# Reading a Nanobody Interface Around One Loop Arginine

An arginine sits in a loop of this target with two aspartates just before it in the sequence. It is long, positively charged and able to meet a partner in several ways: through its charge, through hydrogen bonds, or along the greasy stretch of its side chain. Next to that charged loop lies a different surface, built from helices and rich in phenylalanine. A binder that covers both has to change its chemistry over a short distance.

The target is an antibiotic biosynthesis monooxygenase from Actinomycetota, and the sequence may be one domain of it. The binder is a nanobody, which reaches its target mainly through three loops, CDR1, CDR2 and CDR3. Everything below, from structures to rankings, comes out of computation; nothing here has been tested at the bench.

Target sequence: MPTLRIEHPITDYQTWRGAFDSFAPAREKAGVQQHRILLPVDDQQYVTVDLDFATIEAAQRFRAFLETTVWSDPDRAPALAGTPRTRILTPPDSDR

Starting nanobody: EVQLVESGGGLVQAGGSLRLSCVASGIALKLYRIAWYRQPPGNERDWVATIFSKTEDYADSVKGRFTVSRDNAKNTLYLQMNSLEPEDTATYYCWDDFFRIWGQGTLVTVSS

Predicted complex (target, then binder):
Amino acid sequence: MPTLRIEHPITDYQTWRGAFDSFAPAREKAGVQQHRILLPVDDQQYVTVDLDFATIEAAQRFRAFLETTVWSDPDRAPALAGTPRTRILTPPDSDR
Amino acid sequence: EVQLVESGGGLVQAGGSLRLSCVASGIALKLYRIAWYRQPPGNERDWVATIFSKTEDYADSVKGRFTVSRDNAKNTLYLQMNSLEPEDTATYYCWDDFFRIWGQGTLVTVSS
């Protein structure tokens, strides 16, 4: 199952979480099956998010939405405090 | 469920003005790229205007005459149409690019 991994600095978690929650309809439409939110033990002003998808194509489309619509606008991403880094990840073939 | 509902269409004389509304439910309009399209009788749908964040963009045929705006408290998108011409006669739709949904449309007829 492909995973879109996102990480970036944030101003504070509560502000970030409010914005994250406001996009729940968008995640549902995009086919996000589950998410995981984790913060570094040594940096609470940084967030990591994994979003699981059925296909790489769905992950790619949602990443494009985030890049063009969400992260480019402070009103939609009020907690963004640095450039997001992203990867689309799959289990290695040898673990099948 | 995400829905868009247009209203405000009607018959108006050339040179007149009309304001269209698009009310959304199921999403907050301010979070998405929303556009107005129109379909003249017997023709394809044509793009009219888009509002996204602080940016407004218009088709050349309506620049200076039409203004798109949004009221976040009412979750409503507006299209203010001034200096209407008979060529503006069409069914007007609002469109959400992310959800790929249309409203039902509202008819504008501009008489000469």
């Amino acid at each position: 199952m492909p995973t879109l991994r996102i990480e970036h600095p944030i101003t504070d978690y509560q502000t970030w979480r409010g914005a994250f929650d406001s996009f729940a309809p968008a995640r549902e439409k995009a086919g996000v099956q589950q998410h995981r939110i984790l913060l570094p033990v040594d940096d609470q002003q940084y967030v990591t998010v994994d979003l699981d998808f059925a296909t790489i194509e769905a992950a790619q489309r949602f990443r494009a939405f985030l890049e063009t619509t969400v992260w480019s606008d402070p009103d939609r991403a009020p907690a963004l405090a640095g450039t997001p880094r992203t990867r689309i990840l799959t289990p290695p073939d040898s673990d099948r | 469920e995400v829905q868009l509902v247009e209203s405000g269409g009607g018959l108006v004389q050339a040179g007149g003005s009309l304001r269209l509304s698009c009310v959304a439910s199921g999403i907050a309009l301010k979070l998405y790229r929303i556009a107005w399209y129109r379909q003249p009788p017997g023709n394809e749908r044509d793009w009219v205007a888009t509002i996204f964040s602080k940016t407004e963009d218009y088709a050349d045929s309506v620049k200076g005459r039409f203004t798109v705006s949004r009221d976040n408290a009412k979750n409503t998108l507006y299209l203010q149409m001034n200096s209407l011409e008979p060529e503006d006669t069409a069914t007007y739709y609002c469109w959400d690019d992310f959800f790929r949904i249309w409203g039902q449309g509202t008819l504008v007829t501009v008489s000469s």

Residues are numbered sequentially along each chain as shown. The arginine is R76, and its acidic neighbors are D73 and D75. The helices contribute S22, F23, P25, A26, K29, A30, F62, F65 and T69. The starting nanobody has no reliable predicted placement on this surface, so its own contacts cannot be read. Each design is compared with the parent, the best design so far.

## The three loops of the starting nanobody

The first design carries two mutations, G26M in CDR1 and F99V in CDR3. It comes out behind the parent in the prediction. Neither version is placed reliably enough to show what these residues touch, so the contacts offer no explanation. Because the mutations came together, the loss can't be assigned to either one. The parent keeps G26 and F99.

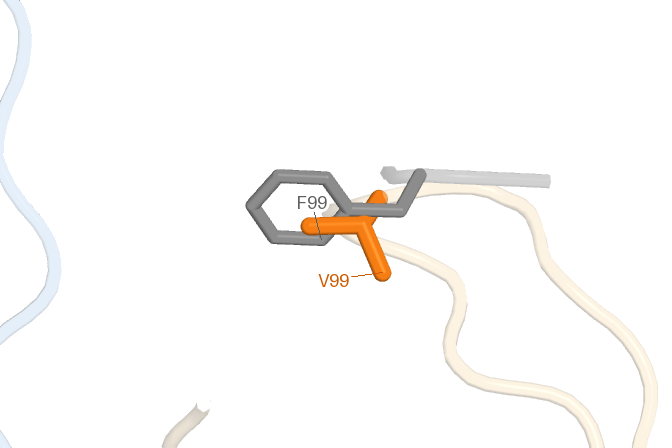
F99V in close-up, with the old side chain gray and the new one orange; the old binder is laid onto the new pose, and no target residue (blue in these views) is close enough to be drawn. In every panel, a dashed line is a polar contact in that particular model; the text counts only contacts that most of the models share.

S53F moves to CDR2, replacing a small polar serine with a large aromatic ring. This design also ranks behind in the prediction. Again there is no dependable pose on either side of the change. Phenylalanine's bulk may be the difficulty, but that is only an inference from size. S53 stays.

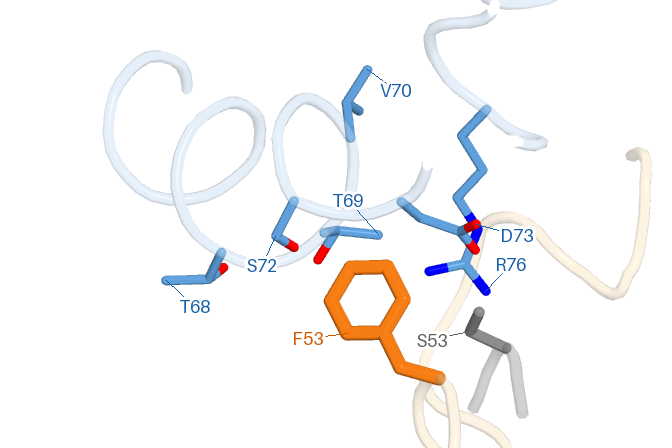
S53F in close-up, with target residues including T69, D73 and R76.

In CDR3, F98L exchanges an aromatic side chain for a smaller, still greasy one. The prediction puts it behind the parent. Both residues are hydrophobic, so the loss of the aromatic ring may matter, though without a trustworthy pose no contact can confirm it. F98 remains in the parent.

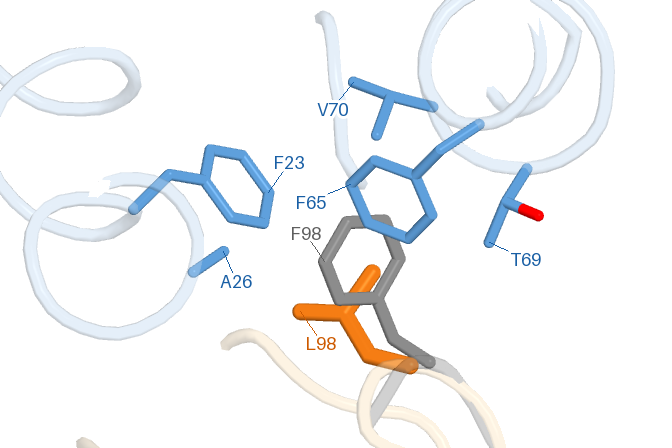
F98L in close-up, the old binder laid onto the new pose, with target residues including F23, A26 and F65.

R33T, in CDR1, removes a long positive side chain and leaves a short, neutral, polar one. It too falls behind in the prediction. The modelled contacts are silent on the reason, since neither R33 nor T33 has a clear partner on the target. R33 is kept.

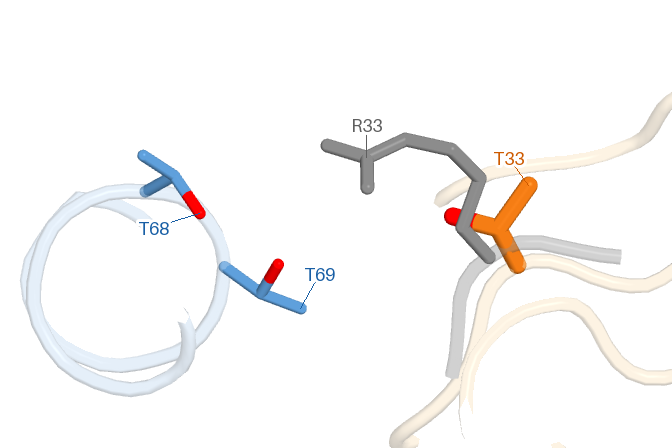
R33T in close-up, with target residues T68 and T69.

F52V trims a large CDR2 side chain to a small hydrophobic one. This design finishes level with the parent in the prediction. V52 makes only a glancing contact with the target's R76, while F52 has no readable contact in the parent. A small greasy side chain offers nothing to pair with arginine's charge, which may be why so little changes. The parent retains F52.

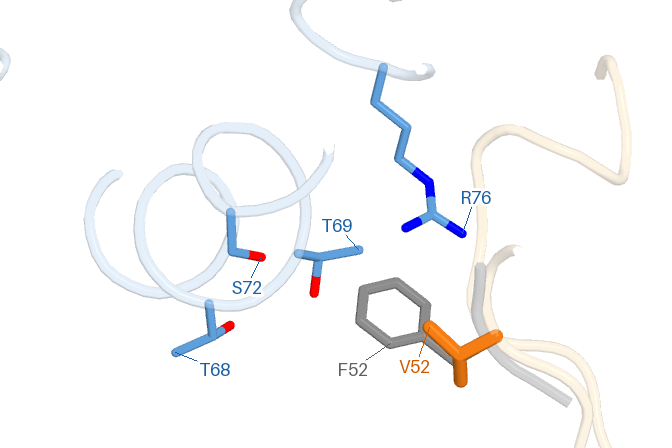
F52V in close-up, with target residues including T69, S72 and R76.

## The start of CDR1: position 28

A28E replaces a tiny hydrophobic residue with a longer, negatively charged one. The design comes out ahead in the prediction, and E28 is carried forward. Its side chain lightly grazes the target's S22, where A28 had no readable contact. Glutamate's polarity may suit a serine neighbor, but so slight a touch does not fully account for the gain.

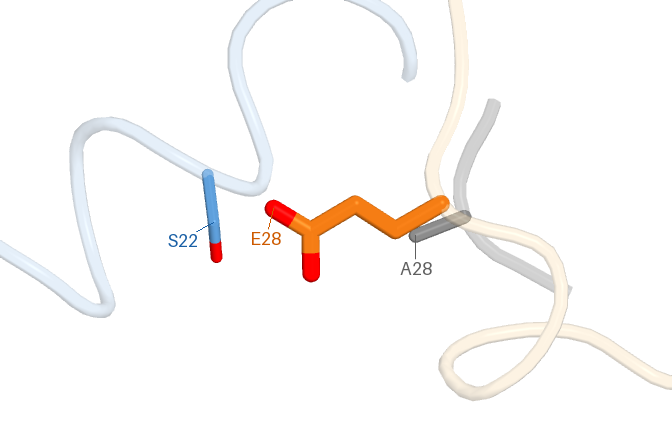
A28E in close-up, with target residue S22.

E28Y tests the same position with a bulky aromatic that still carries a polar group. It draws level with the parent in the prediction, no better and no worse. Y28 rests more fully against S22 than E28 does, yet the larger contact brings no predicted advantage. Serine is small and may give a big ring little to hold. The parent stays with E28.

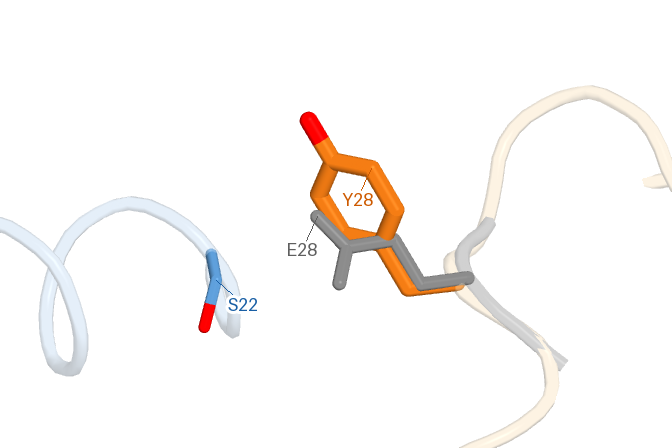
E28Y in close-up, with target residue S22.

## Position 53 and the aspartate loop

S53Q lengthens the CDR2 side chain while keeping it polar and uncharged. In the prediction it comes out far behind. In the E28 parent, S53 hydrogen-bonds to the target's D73; with Q53, the model no longer gives a reliable placement, and that contact can't be counted on. Glutamine can also form hydrogen bonds, so its extra length is the likelier problem. S53 is retained.

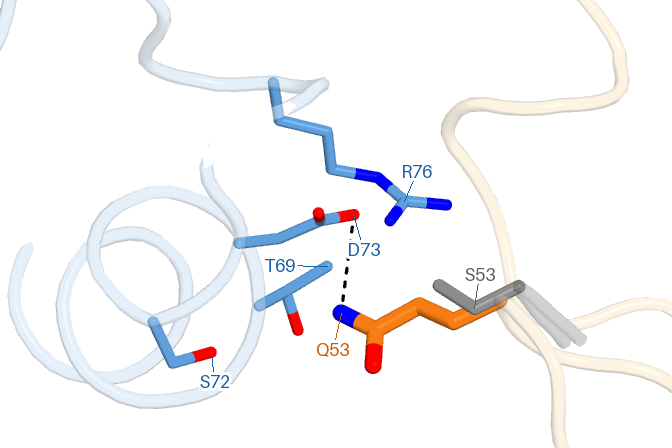
S53Q in close-up, with target residues including T69, D73 and R76.

S53R offers D73 a positive charge, which on paper looks like a natural match for an aspartate. The design nonetheless lands behind the parent in the prediction. The serine's hydrogen bond to D73 is gone from the readable contacts, and no salt bridge can be claimed in its place because the pose is uncertain. Size is again a plausible reason: arginine, like glutamine and phenylalanine, is much larger than serine. S53 stays once more.

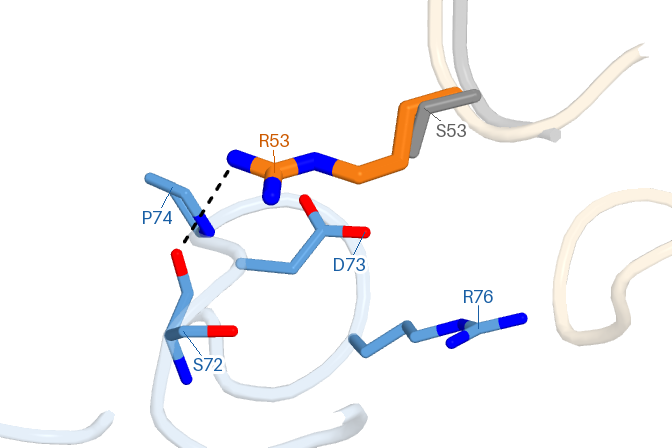
S53R in close-up, with target residues including D73, P74 and R76.

## Position 30 beside R76

K30H, in CDR1, swaps a flexible, positively charged side chain for a smaller ring that is mostly neutral at ordinary pH. It moves ahead of the parent in the prediction, so H30 is carried forward. The listed contact is the same before and after: the binder's backbone at position 30 hydrogen-bonds to the target's R76. The contact therefore doesn't explain the gain. Less positive charge near an arginine is one possible reason.

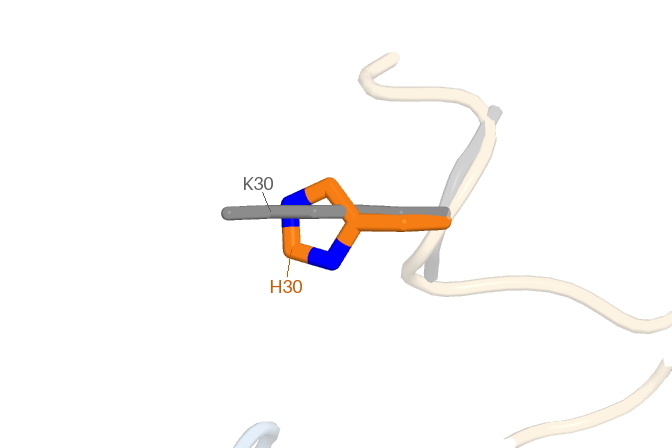
K30H in close-up, where no target residue is close enough to be drawn.

## Position 52 and the arginine

F52Y adds a single hydroxyl group to the CDR2 ring. That small change leaves the design behind in the prediction. In the parent, which now carries E28 and H30, F52 lies against both T69 and R76 of the target. Y52 keeps its contact with R76 but loses the one with T69. The added polar group may sit less comfortably where the plain ring had been. F52 remains.

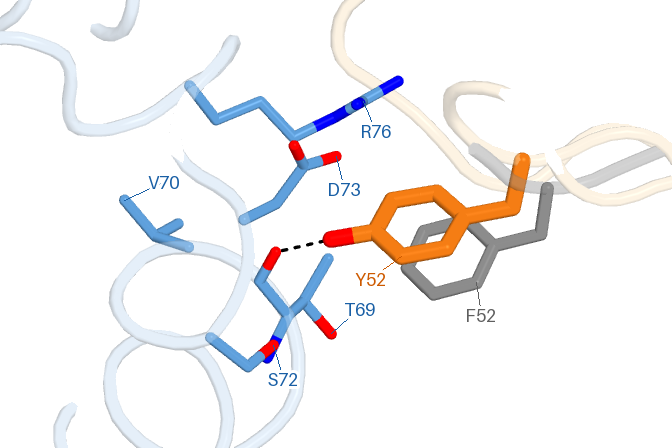
F52Y in close-up, with target residues including T69, D73 and R76.

F52D discards the ring altogether for a short, negatively charged side chain. The design comes out far ahead in the prediction, and D52 joins the parent. The hydrophobic contacts with T69 and R76 give way to a salt bridge with R76. Nearby, the binder's Y32 also gains a hydrogen bond from its backbone to R76. Opposite charge is the likely reason: aspartate answers the arginine in a way that phenylalanine, tyrosine and valine cannot.

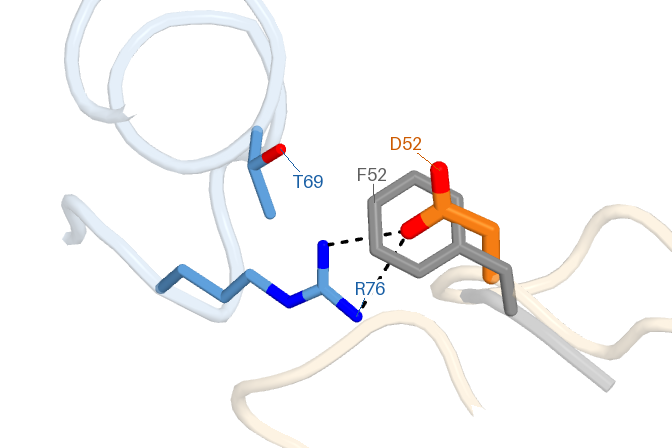
F52D in close-up, with target residues T69 and R76.

## Position 54 and D75

K54R keeps the positive charge in CDR2 but changes the group that carries it. The result is a tie with the parent in the prediction. K54 forms a salt bridge with the target's D75, and so does R54. With the same charge facing the same acid, an even result is what simple chemistry would suggest. The parent keeps K54.

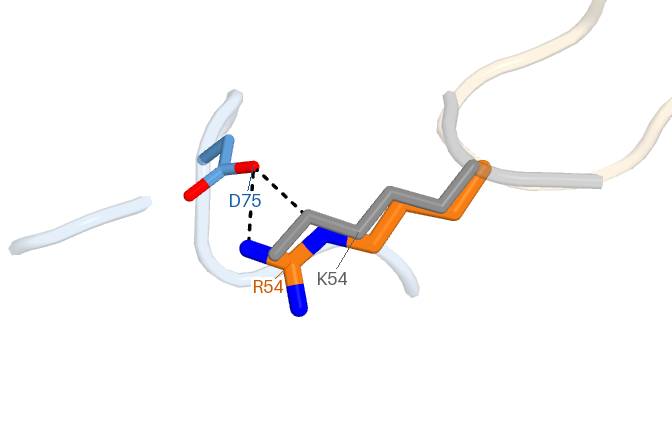
K54R in close-up, with target residue D75.

## Positions 56 and 100

The next design combines E56I in CDR2 with R100E in CDR3. The pair comes out ahead in the prediction, and both mutations are carried forward. Position 56 has no lasting contact with the target before or after. R100 had none either, while E100 just reaches the target's K29. Opposite charges make that new neighbor a reasonable one, but the contact is faint. Since the two changes were never separated, the gain belongs to the pair.

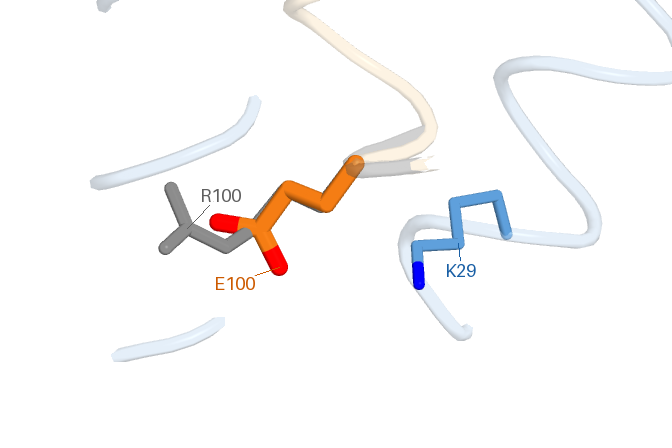
R100E in close-up, with target residue K29.

## Position 31, between helix and loop

L31T puts a smaller, more polar side chain in the middle of CDR1. It drops far behind the parent in the prediction. L31 nestles against S22, F23 and R76 of the target, and its backbone hydrogen-bonds to R76. T31 keeps the backbone bond and the contact with F23, but loses its side-chain contacts with S22 and R76. The backbone bond alone is evidently not enough in the model; the leucine's greasy bulk probably matters too. L31 stays.

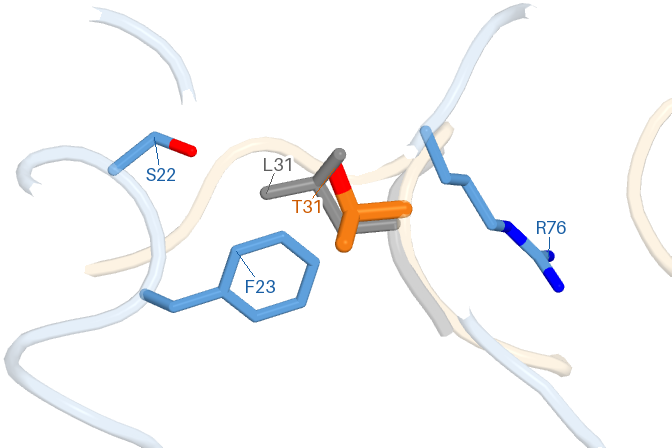
L31T in close-up, with target residues S22, F23 and R76.

## Position 98 and the helical surface

F98V returns to CDR3 and shrinks its aromatic side chain to a small branched one. This design finishes far behind in the prediction. F98 spreads over A26, K29, F62 and F65 of the target, whereas V98 holds on to F65 alone. The smaller side chain probably covers too little of this largely hydrophobic patch. That fits the earlier F98L result, although no reliable pose was available then. F98 is kept.

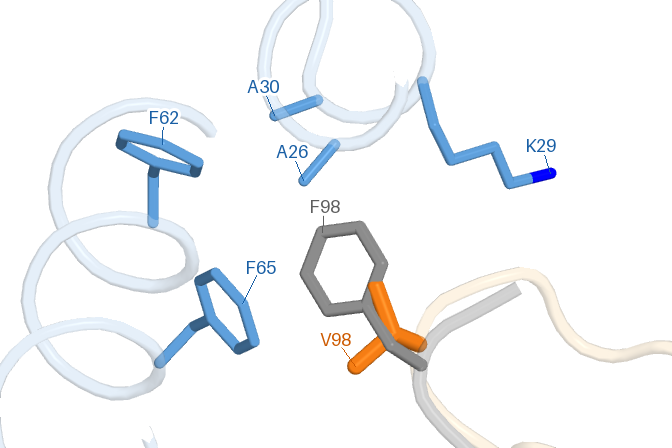
F98V in close-up, with target residues including A26, K29, F62 and F65.

## The complete interface

The best design overall is the parent that came through these comparisons, carrying A28E, K30H, F52D, E56I and R100E. It is predicted to rank far ahead of the starting nanobody, and its modelled interface is now a confident one.

Final nanobody: EVQLVESGGGLVQAGGSLRLSCVASGIELHLYRIAWYRQPPGNERDWVATIDSKTIDYADSVKGRFTVSRDNAKNTLYLQMNSLEPEDTATYYCWDDFFEIWGQGTLVTVSS

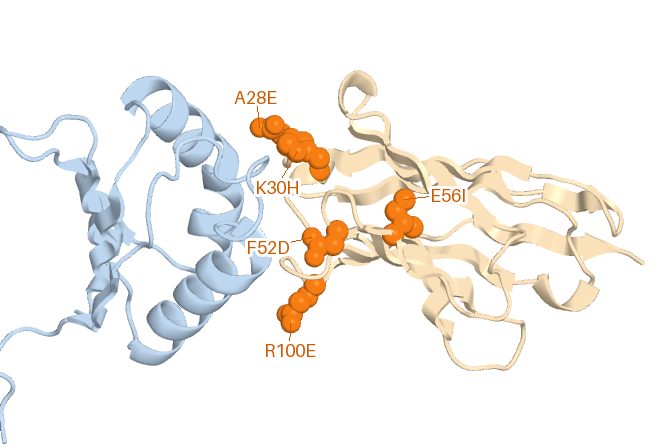
The whole final complex, with the target pale blue, the binder pale orange, and the side chains that differ from the start shown as orange spheres.

## What this target wants from a binder

The predictions favor a binder that divides its work between charge and grease. At the loop, position 52 wants a negative charge for the target's R76: aspartate far outranks phenylalanine, while tyrosine and valine bring no gain. Position 54 wants a positive charge for D75, and lysine and arginine serve equally well. Position 53 wants to stay small and polar for D73. Phenylalanine, glutamine and arginine all rank behind serine there, so a matching charge does not rescue an oversized side chain.

On the helical side, position 98 wants a full aromatic ring over A26, K29, F62 and F65; leucine and valine both fall behind. Position 31 wants leucine's hydrophobic bulk against S22, F23 and R76. I27, Y32 and F99 also line this surface in the final model, touching P25, F23, A26, K29 and F65 between them. They are less well tested: F99 changed only alongside G26, and the other two never changed.

Some preferences come without a clear cause. Glutamate at position 28 and histidine at position 30 are favored over the original residues, and R33 over threonine, but the contacts explain little of this. The benefit of I56 and E100 is known only for the two together. What the predictions advise against is clearer: bulk at position 53, an uncharged side chain at position 52, and trimming the hydrophobic residues at positions 31 and 98.